Engineer: A methionine on our target, a beta-lactamase, lies against three nonpolar side chains of an 86-residue helical minibinder.

The target sequence: MKKNKFRKGNEIMSKLCKANVYKACRNVSISYENGFGVKQDYFKAKELYEKACKGNDYVACFNLGIIYKYGQGIKQDYQKTNEFYKKACDGGHNTACFYYNAQEVK

The starting binder: MKLSKEEREDERMAALLMAAIDLVNLVKFGIAAMKEKKKAKGDDGDEEELEAEIKKRSYEKVVKAYGITSPEDLSELREIFEELMN

A model of the two together, with the target as the first chain:
Amino acid sequence: MKKNKFRKGNEIMSKLCKANVYKACRNVSISYENGFGVKQDYFKAKELYEKACKGNDYVACFNLGIIYKYGQGIKQDYQKTNEFYKKACDGGHNTACFYYNAQEVK
Amino acid sequence: MKLSKEEREDERMAALLMAAIDLVNLVKFGIAAMKEKKKAKGDDGDEEELEAEIKKRSYEKVVKAYGITSPEDLSELREIFEELMN
Repeated sequence: MKKNKFRKGNEIMSKLCKANVYKACRNVSISYENGFGVKQDYFKAKELYEKACKGNDYVACFNLGIIYKYGQGIKQDYQKTNEFYKKACDGGHNTACFYYNAQEVK
Repeated sequence: MKLSKEEREDERMAALLMAAIDLVNLVKFGIAAMKEKKKAKGDDGDEEELEAEIKKRSYEKVVKAYGITSPEDLSELREIFEELMN
């Protein structure tokens, strides 16, 4: 990656994630999903989204639902998609509520 | 006795990176949801104007959530955001 600030930033966020700062887990997940300062890795992104979502980071729950919807690095699973959209929606994530209510498969 | 100047700068940069990453995510899915609503309603409103409004509102939300107030930090946040979007 081109800039050392992204590498250092991801290192600091990873330490915070290990200390259960779940917002940091979400941010590292997004970095792995998109390759921000790290090599893109959908499986690592999924693992860290799962940790953040278990910690009630509802943005992470929504993003995890998206990963299952499109099968990014894992097998597509619409039941898990709906499960994670619902959890995010029940936690107050309005975009997740829109996506949950629009789901054709339950 | 306190954090070194270097450590304070590293923490500052990590916070700005976190804010920029959240902003990318918020804009991405805000635009996606807007396009879904527009398609469902048959609304032919100016897509470019709606996207600009989503970016503006998303920026305001993130700045507030992260407590970013200095002009220098705001400028750097924009710079990082634009870099991540490319």

Analyst: That is target M13, which meets binder L17, M18 and I21 on the first helix. All structures and outcomes here are computed, and only experiments could confirm them.

Engineer: The first trial is M18L. Binder M18 nestles against target M13, K23, A24 and N27, with a backbone hydrogen bond to N27. How well does the mutant bind?

Analyst: Probably far less well than before. No reliable bound arrangement emerges. Leucine is also nonpolar, so its branched shape may be the difficulty.

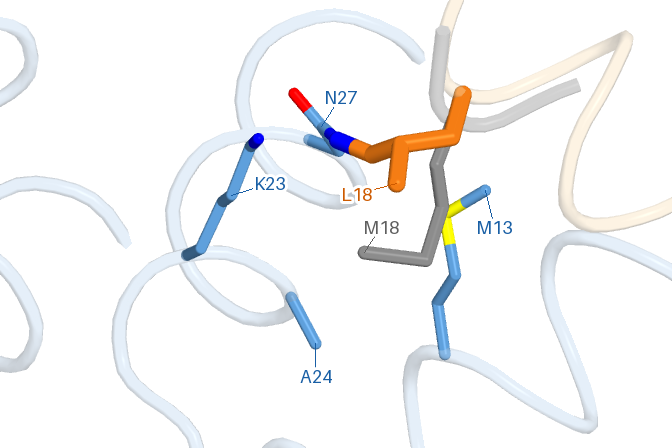
Binder M18L, with the old side chain gray, the new one orange, and target M13, K23, A24 and N27 blue. Throughout, dashed lines are the polar contacts of just the one model drawn; the text follows the consensus of the predictions, so the two can differ.

Engineer: Is M18F with I21V an upgrade? Binder I21 touches target M13, N27 and I30.

Analyst: No, it's a large predicted downgrade, with no dependable placement of the binder. Phenylalanine may crowd the site while valine leaves a gap, but this trial cannot separate them.

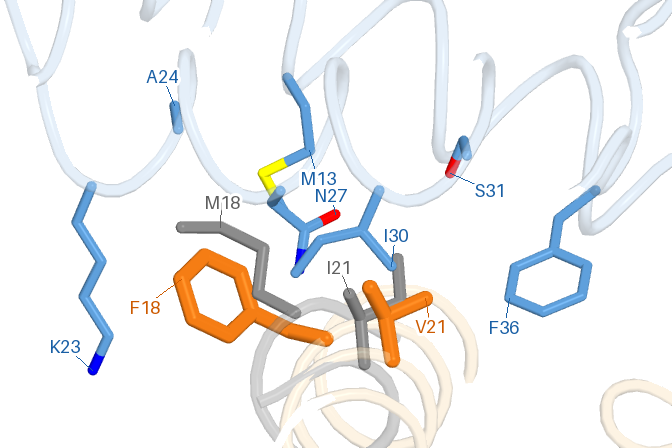
Binder M18F and I21V, with target M13, K23, A24, N27 and I30.

Engineer: Verdict on M18F alone, at that same patch around target A24?

Analyst: Strongly detrimental in the prediction, and the complex is again uncertain. The ring is enough to cause this without I21V, perhaps because it cannot bend as methionine does.

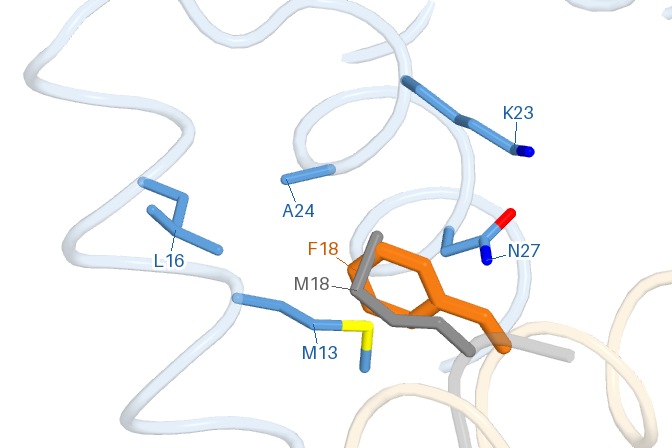
Binder M18F, with target M13, L16, K23, A24 and N27.

Engineer: Binder E11 only grazes target I12, while M18 has its four target neighbours. How is binding after E11L with M18E?

Analyst: Probably much weaker, with no trustworthy structure to inspect. Burying a charge at position 18 could be costly, though E11L may contribute.

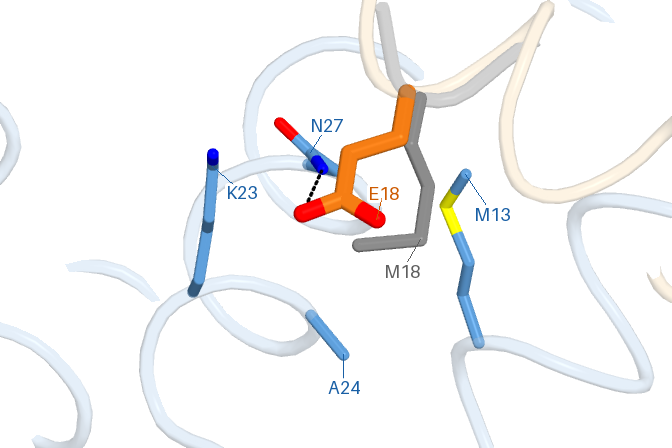
Binder M18E, with target M13, K23, A24 and N27.

Engineer: The binder's own M13 rests on target K5. Is M13F an upgrade?

Analyst: Yes, it's a predicted upgrade, and this becomes the parent sequence for further mutations. F13 keeps target K5 and adds target F6, suggesting useful packing between aromatic rings.

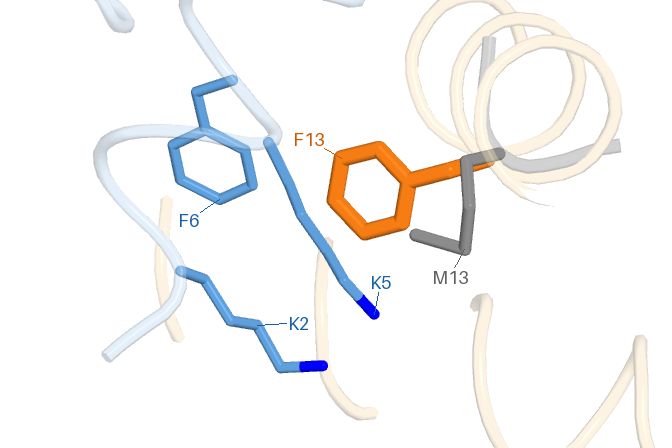
Binder M13F, with target K2, K5 and F6.

Engineer: Farther along the first helix, binder A33 touches target F98. Verdict on A33L?

Analyst: Neutral, as modelled, so alanine stays. Leucine reaches target T95 as well as F98, and binder D22 gains a hydrogen bond to target N27, but the added contacts bring no evident benefit.

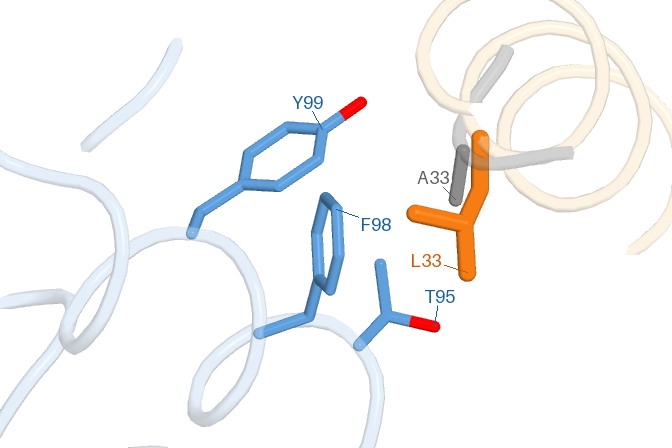
Binder A33L, with target T95, F98 and Y99.

Engineer: Binder E36 lies against target F98, and A65, on the binder's second helix, has no lasting contact. How is binding after E36D with A65E?

Analyst: Probably better than before, and both join the parent sequence. D36 keeps target F98 and adds packing and a hydrogen bond with target Y99. E65 forms a salt bridge with target K23, and binder A33 shifts from target F98 to Y99. Either new polar link could explain the gain.

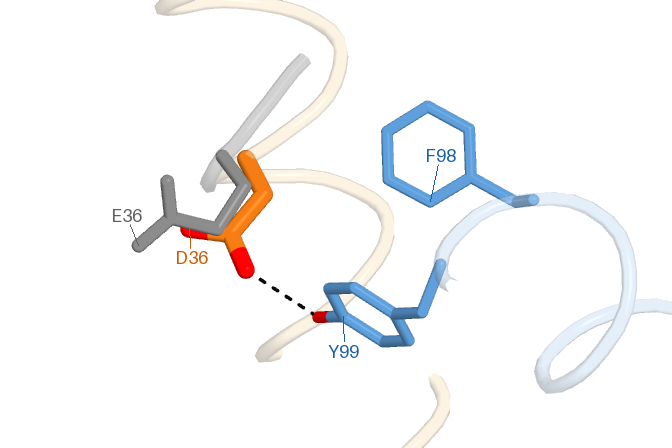
Binder E36D, with target F98 and Y99.

Engineer: Binder F29 covers target F62 and I66. Is F29S an upgrade over the parent sequence?

Analyst: No, it's predicted to be a sideways move, and F29 stays. Serine only brushes target F62, and binder D36 loses target F98. The ring's packing apparently matters less than its size suggests.

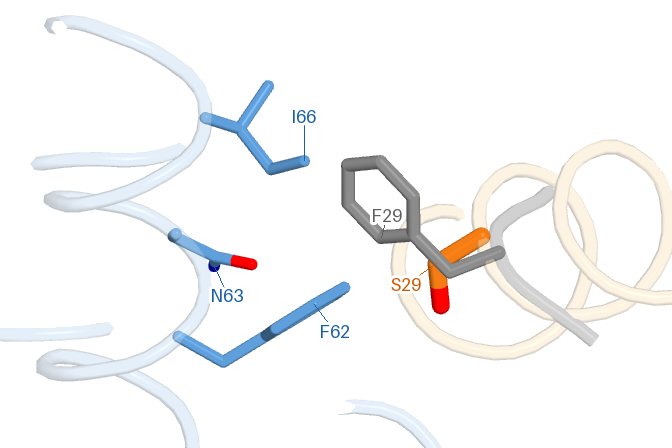
Binder F29S, with target F62, N63 and I66.

Engineer: Verdict on M18I with A33N? Binder M18 still meets target M13, K23, A24 and N27, and binder A33 meets target Y99.

Analyst: Predicted to be severely detrimental. I18 has a backbone hydrogen bond to target N27 but packs only against target M13. N33 moves to target T95, and binder D36 loses target F98. The shorter, branched isoleucine plausibly underfills the site, though neither mutation is isolated.

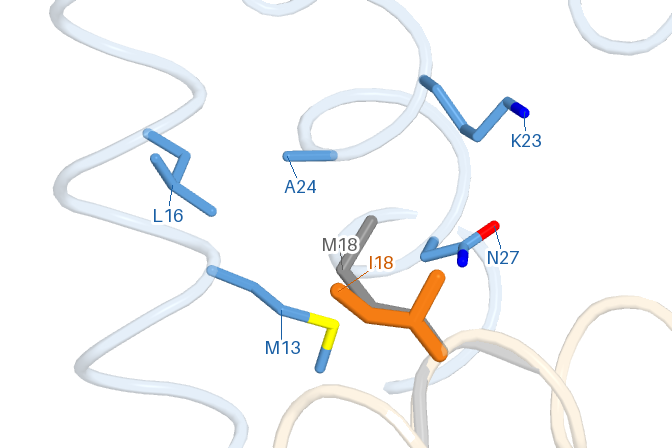
Binder M18I, with target M13, L16, K23, A24 and N27.

Engineer: Binder F13 sits against target K5 and F6. How well does F13Y bind?

Analyst: Probably about as well as before, so F13 remains. Tyrosine keeps both contacts, suggesting that the ring does the work and the hydroxyl adds little.

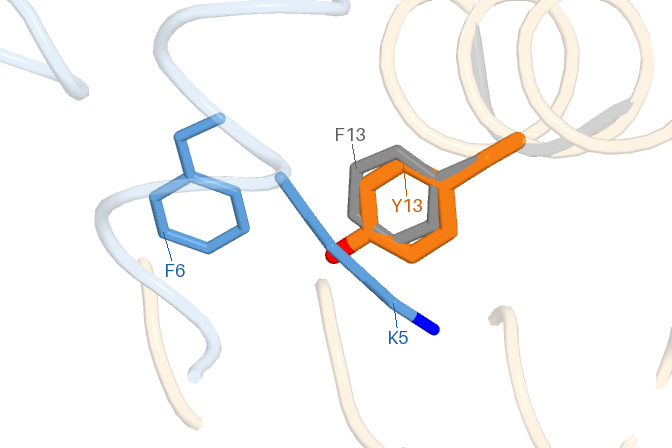
Binder F13Y, with target K5 and F6.

Engineer: Binder K28 just reaches target N34, and binder K61 has no stable target partner. Is K28R with K61R an upgrade?

Analyst: No, the prediction is level, and neither is kept. R28 hydrogen-bonds to target N34, R61 remains unengaged, and binder D36 loses target F98. The new bond may merely replace one with water.

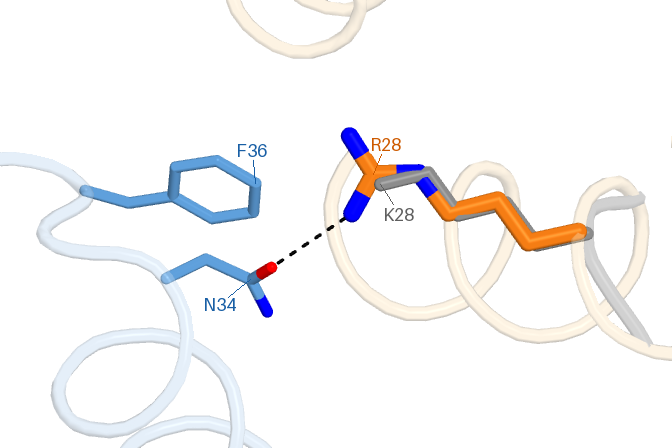
Binder K28R, with target N34 and F36.

Engineer: Verdict on M18Y, replacing the methionine among target M13, K23, A24 and N27?

Analyst: Heavily detrimental, as computed. Yet tyrosine retains all four neighbours, hydrogen-bonds to the backbone of target A24, and bonds through its own backbone to target N27. Binder Y66 loses target K23, hinting that the ring disturbs nearby packing, but the contacts don't explain so large a drop.

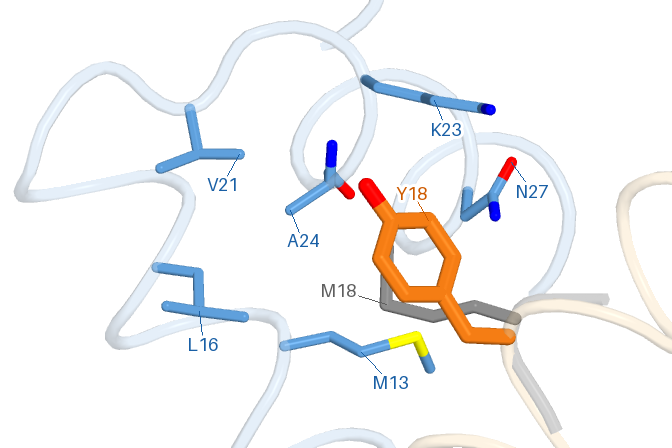
Binder M18Y, with target M13, K23, A24 and N27.

Engineer: Binder A33 touches target Y99, and E83, on the binder's third helix, touches target K2 and F6. How is binding after A33R with E83Q?

Analyst: Probably much the same, so the parent sequence stands. R33 lies along target T95 and F98, with a backbone hydrogen bond to Y99, while Q83 keeps both partners. These positions seem to allow some variety.

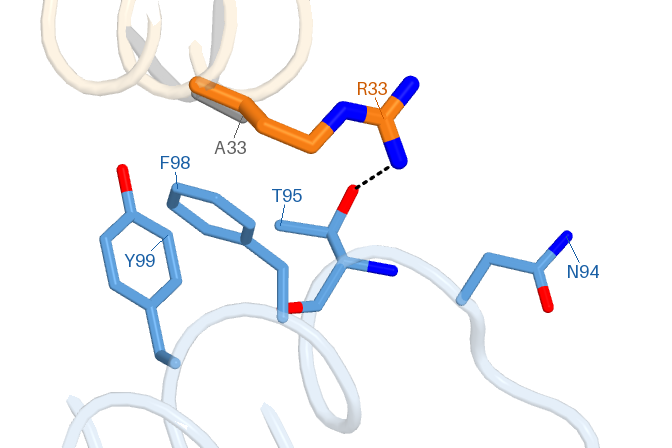
Binder A33R, with target N94, T95, F98 and Y99.

Engineer: Is D10E with I80K an upgrade? Binder D10 now only skims target K8 and I12, while binder I80 presses against target F6.

Analyst: No, it's a steep predicted downgrade. E10 remains marginal, and K80 hardly reaches target F6. Trading nonpolar packing for a charge is the likelier cause, although D10E cannot be excluded.

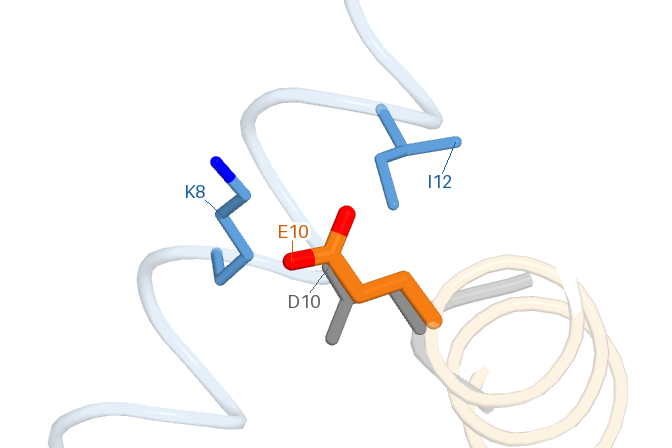
Binder D10E, with target K8 and I12.

Engineer: Binder D22 forms a salt bridge with target R26, and binder E83 contacts target K2 and F6. Verdict on D22Y with E83L?

Analyst: Expected to be highly detrimental. Y22 leans on target R26 and V59 without the charge pairing, L83 keeps only target K2, and binder Y66 loses target K23. The missing salt bridge is a plausible cause, but so is the lost packing.

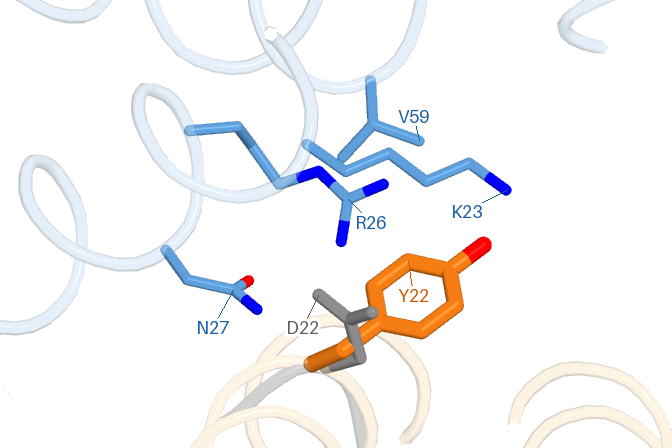
Binder D22Y, with target K23, R26, N27 and V59.

Engineer: Binder A40 makes no consistent contact. How well does A40M bind?

Analyst: Probably about as well as the parent sequence, which is retained. Methionine reaches target F98, perhaps too near the edge of the interface to matter.

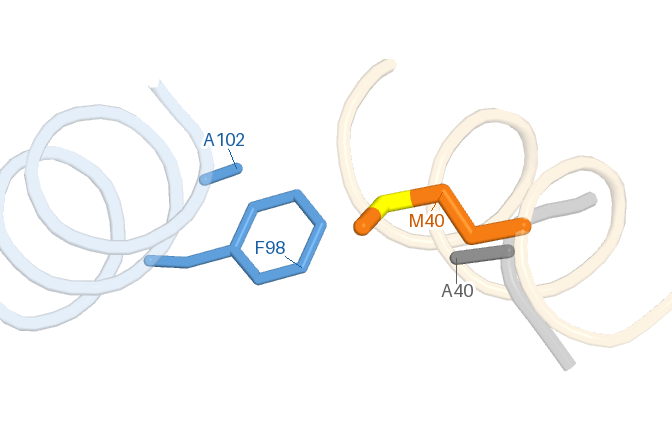
Binder A40M, with target F98 and A102.

Engineer: Which design comes out best overall?

Analyst: The one carrying M13F, E36D and A65E. It is predicted to bind far better than the start, with a confidently modelled interface.

Its sequence: MKLSKEEREDERFAALLMAAIDLVNLVKFGIAAMKDKKKAKGDDGDEEELEAEIKKRSYEKVVKEYGITSPEDLSELREIFEELMN

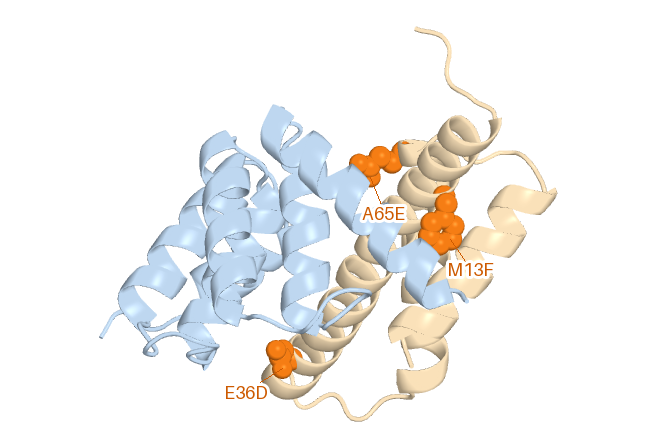
The whole final complex, with the target pale blue, the binder pale orange, and the side chains changed by M13F, E36D and A65E as orange spheres.

Engineer: So what does this target want from a binder?

Analyst: The predictions favor a nonpolar helix face, with binder L17, M18 and I21 around target M13. Slender, flexible methionine seems especially suited to position 18, since every design with a branched, aromatic or charged replacement fares far worse. Around target F6, they favor an aromatic ring at binder position 13, alongside nonpolar I80 and L84.

The favored design also places acidic side chains opposite complementary partners: binder D22 at target R26, binder E65 at target K23, and binder D36 at target Y99. The evidence for these comes only from paired mutations, as does the caution against a charge at binder position 80 or a ring at 22. Binder positions 28, 29, 33 and 40 look more tolerant, and extra contacts there bring no clear predicted gain.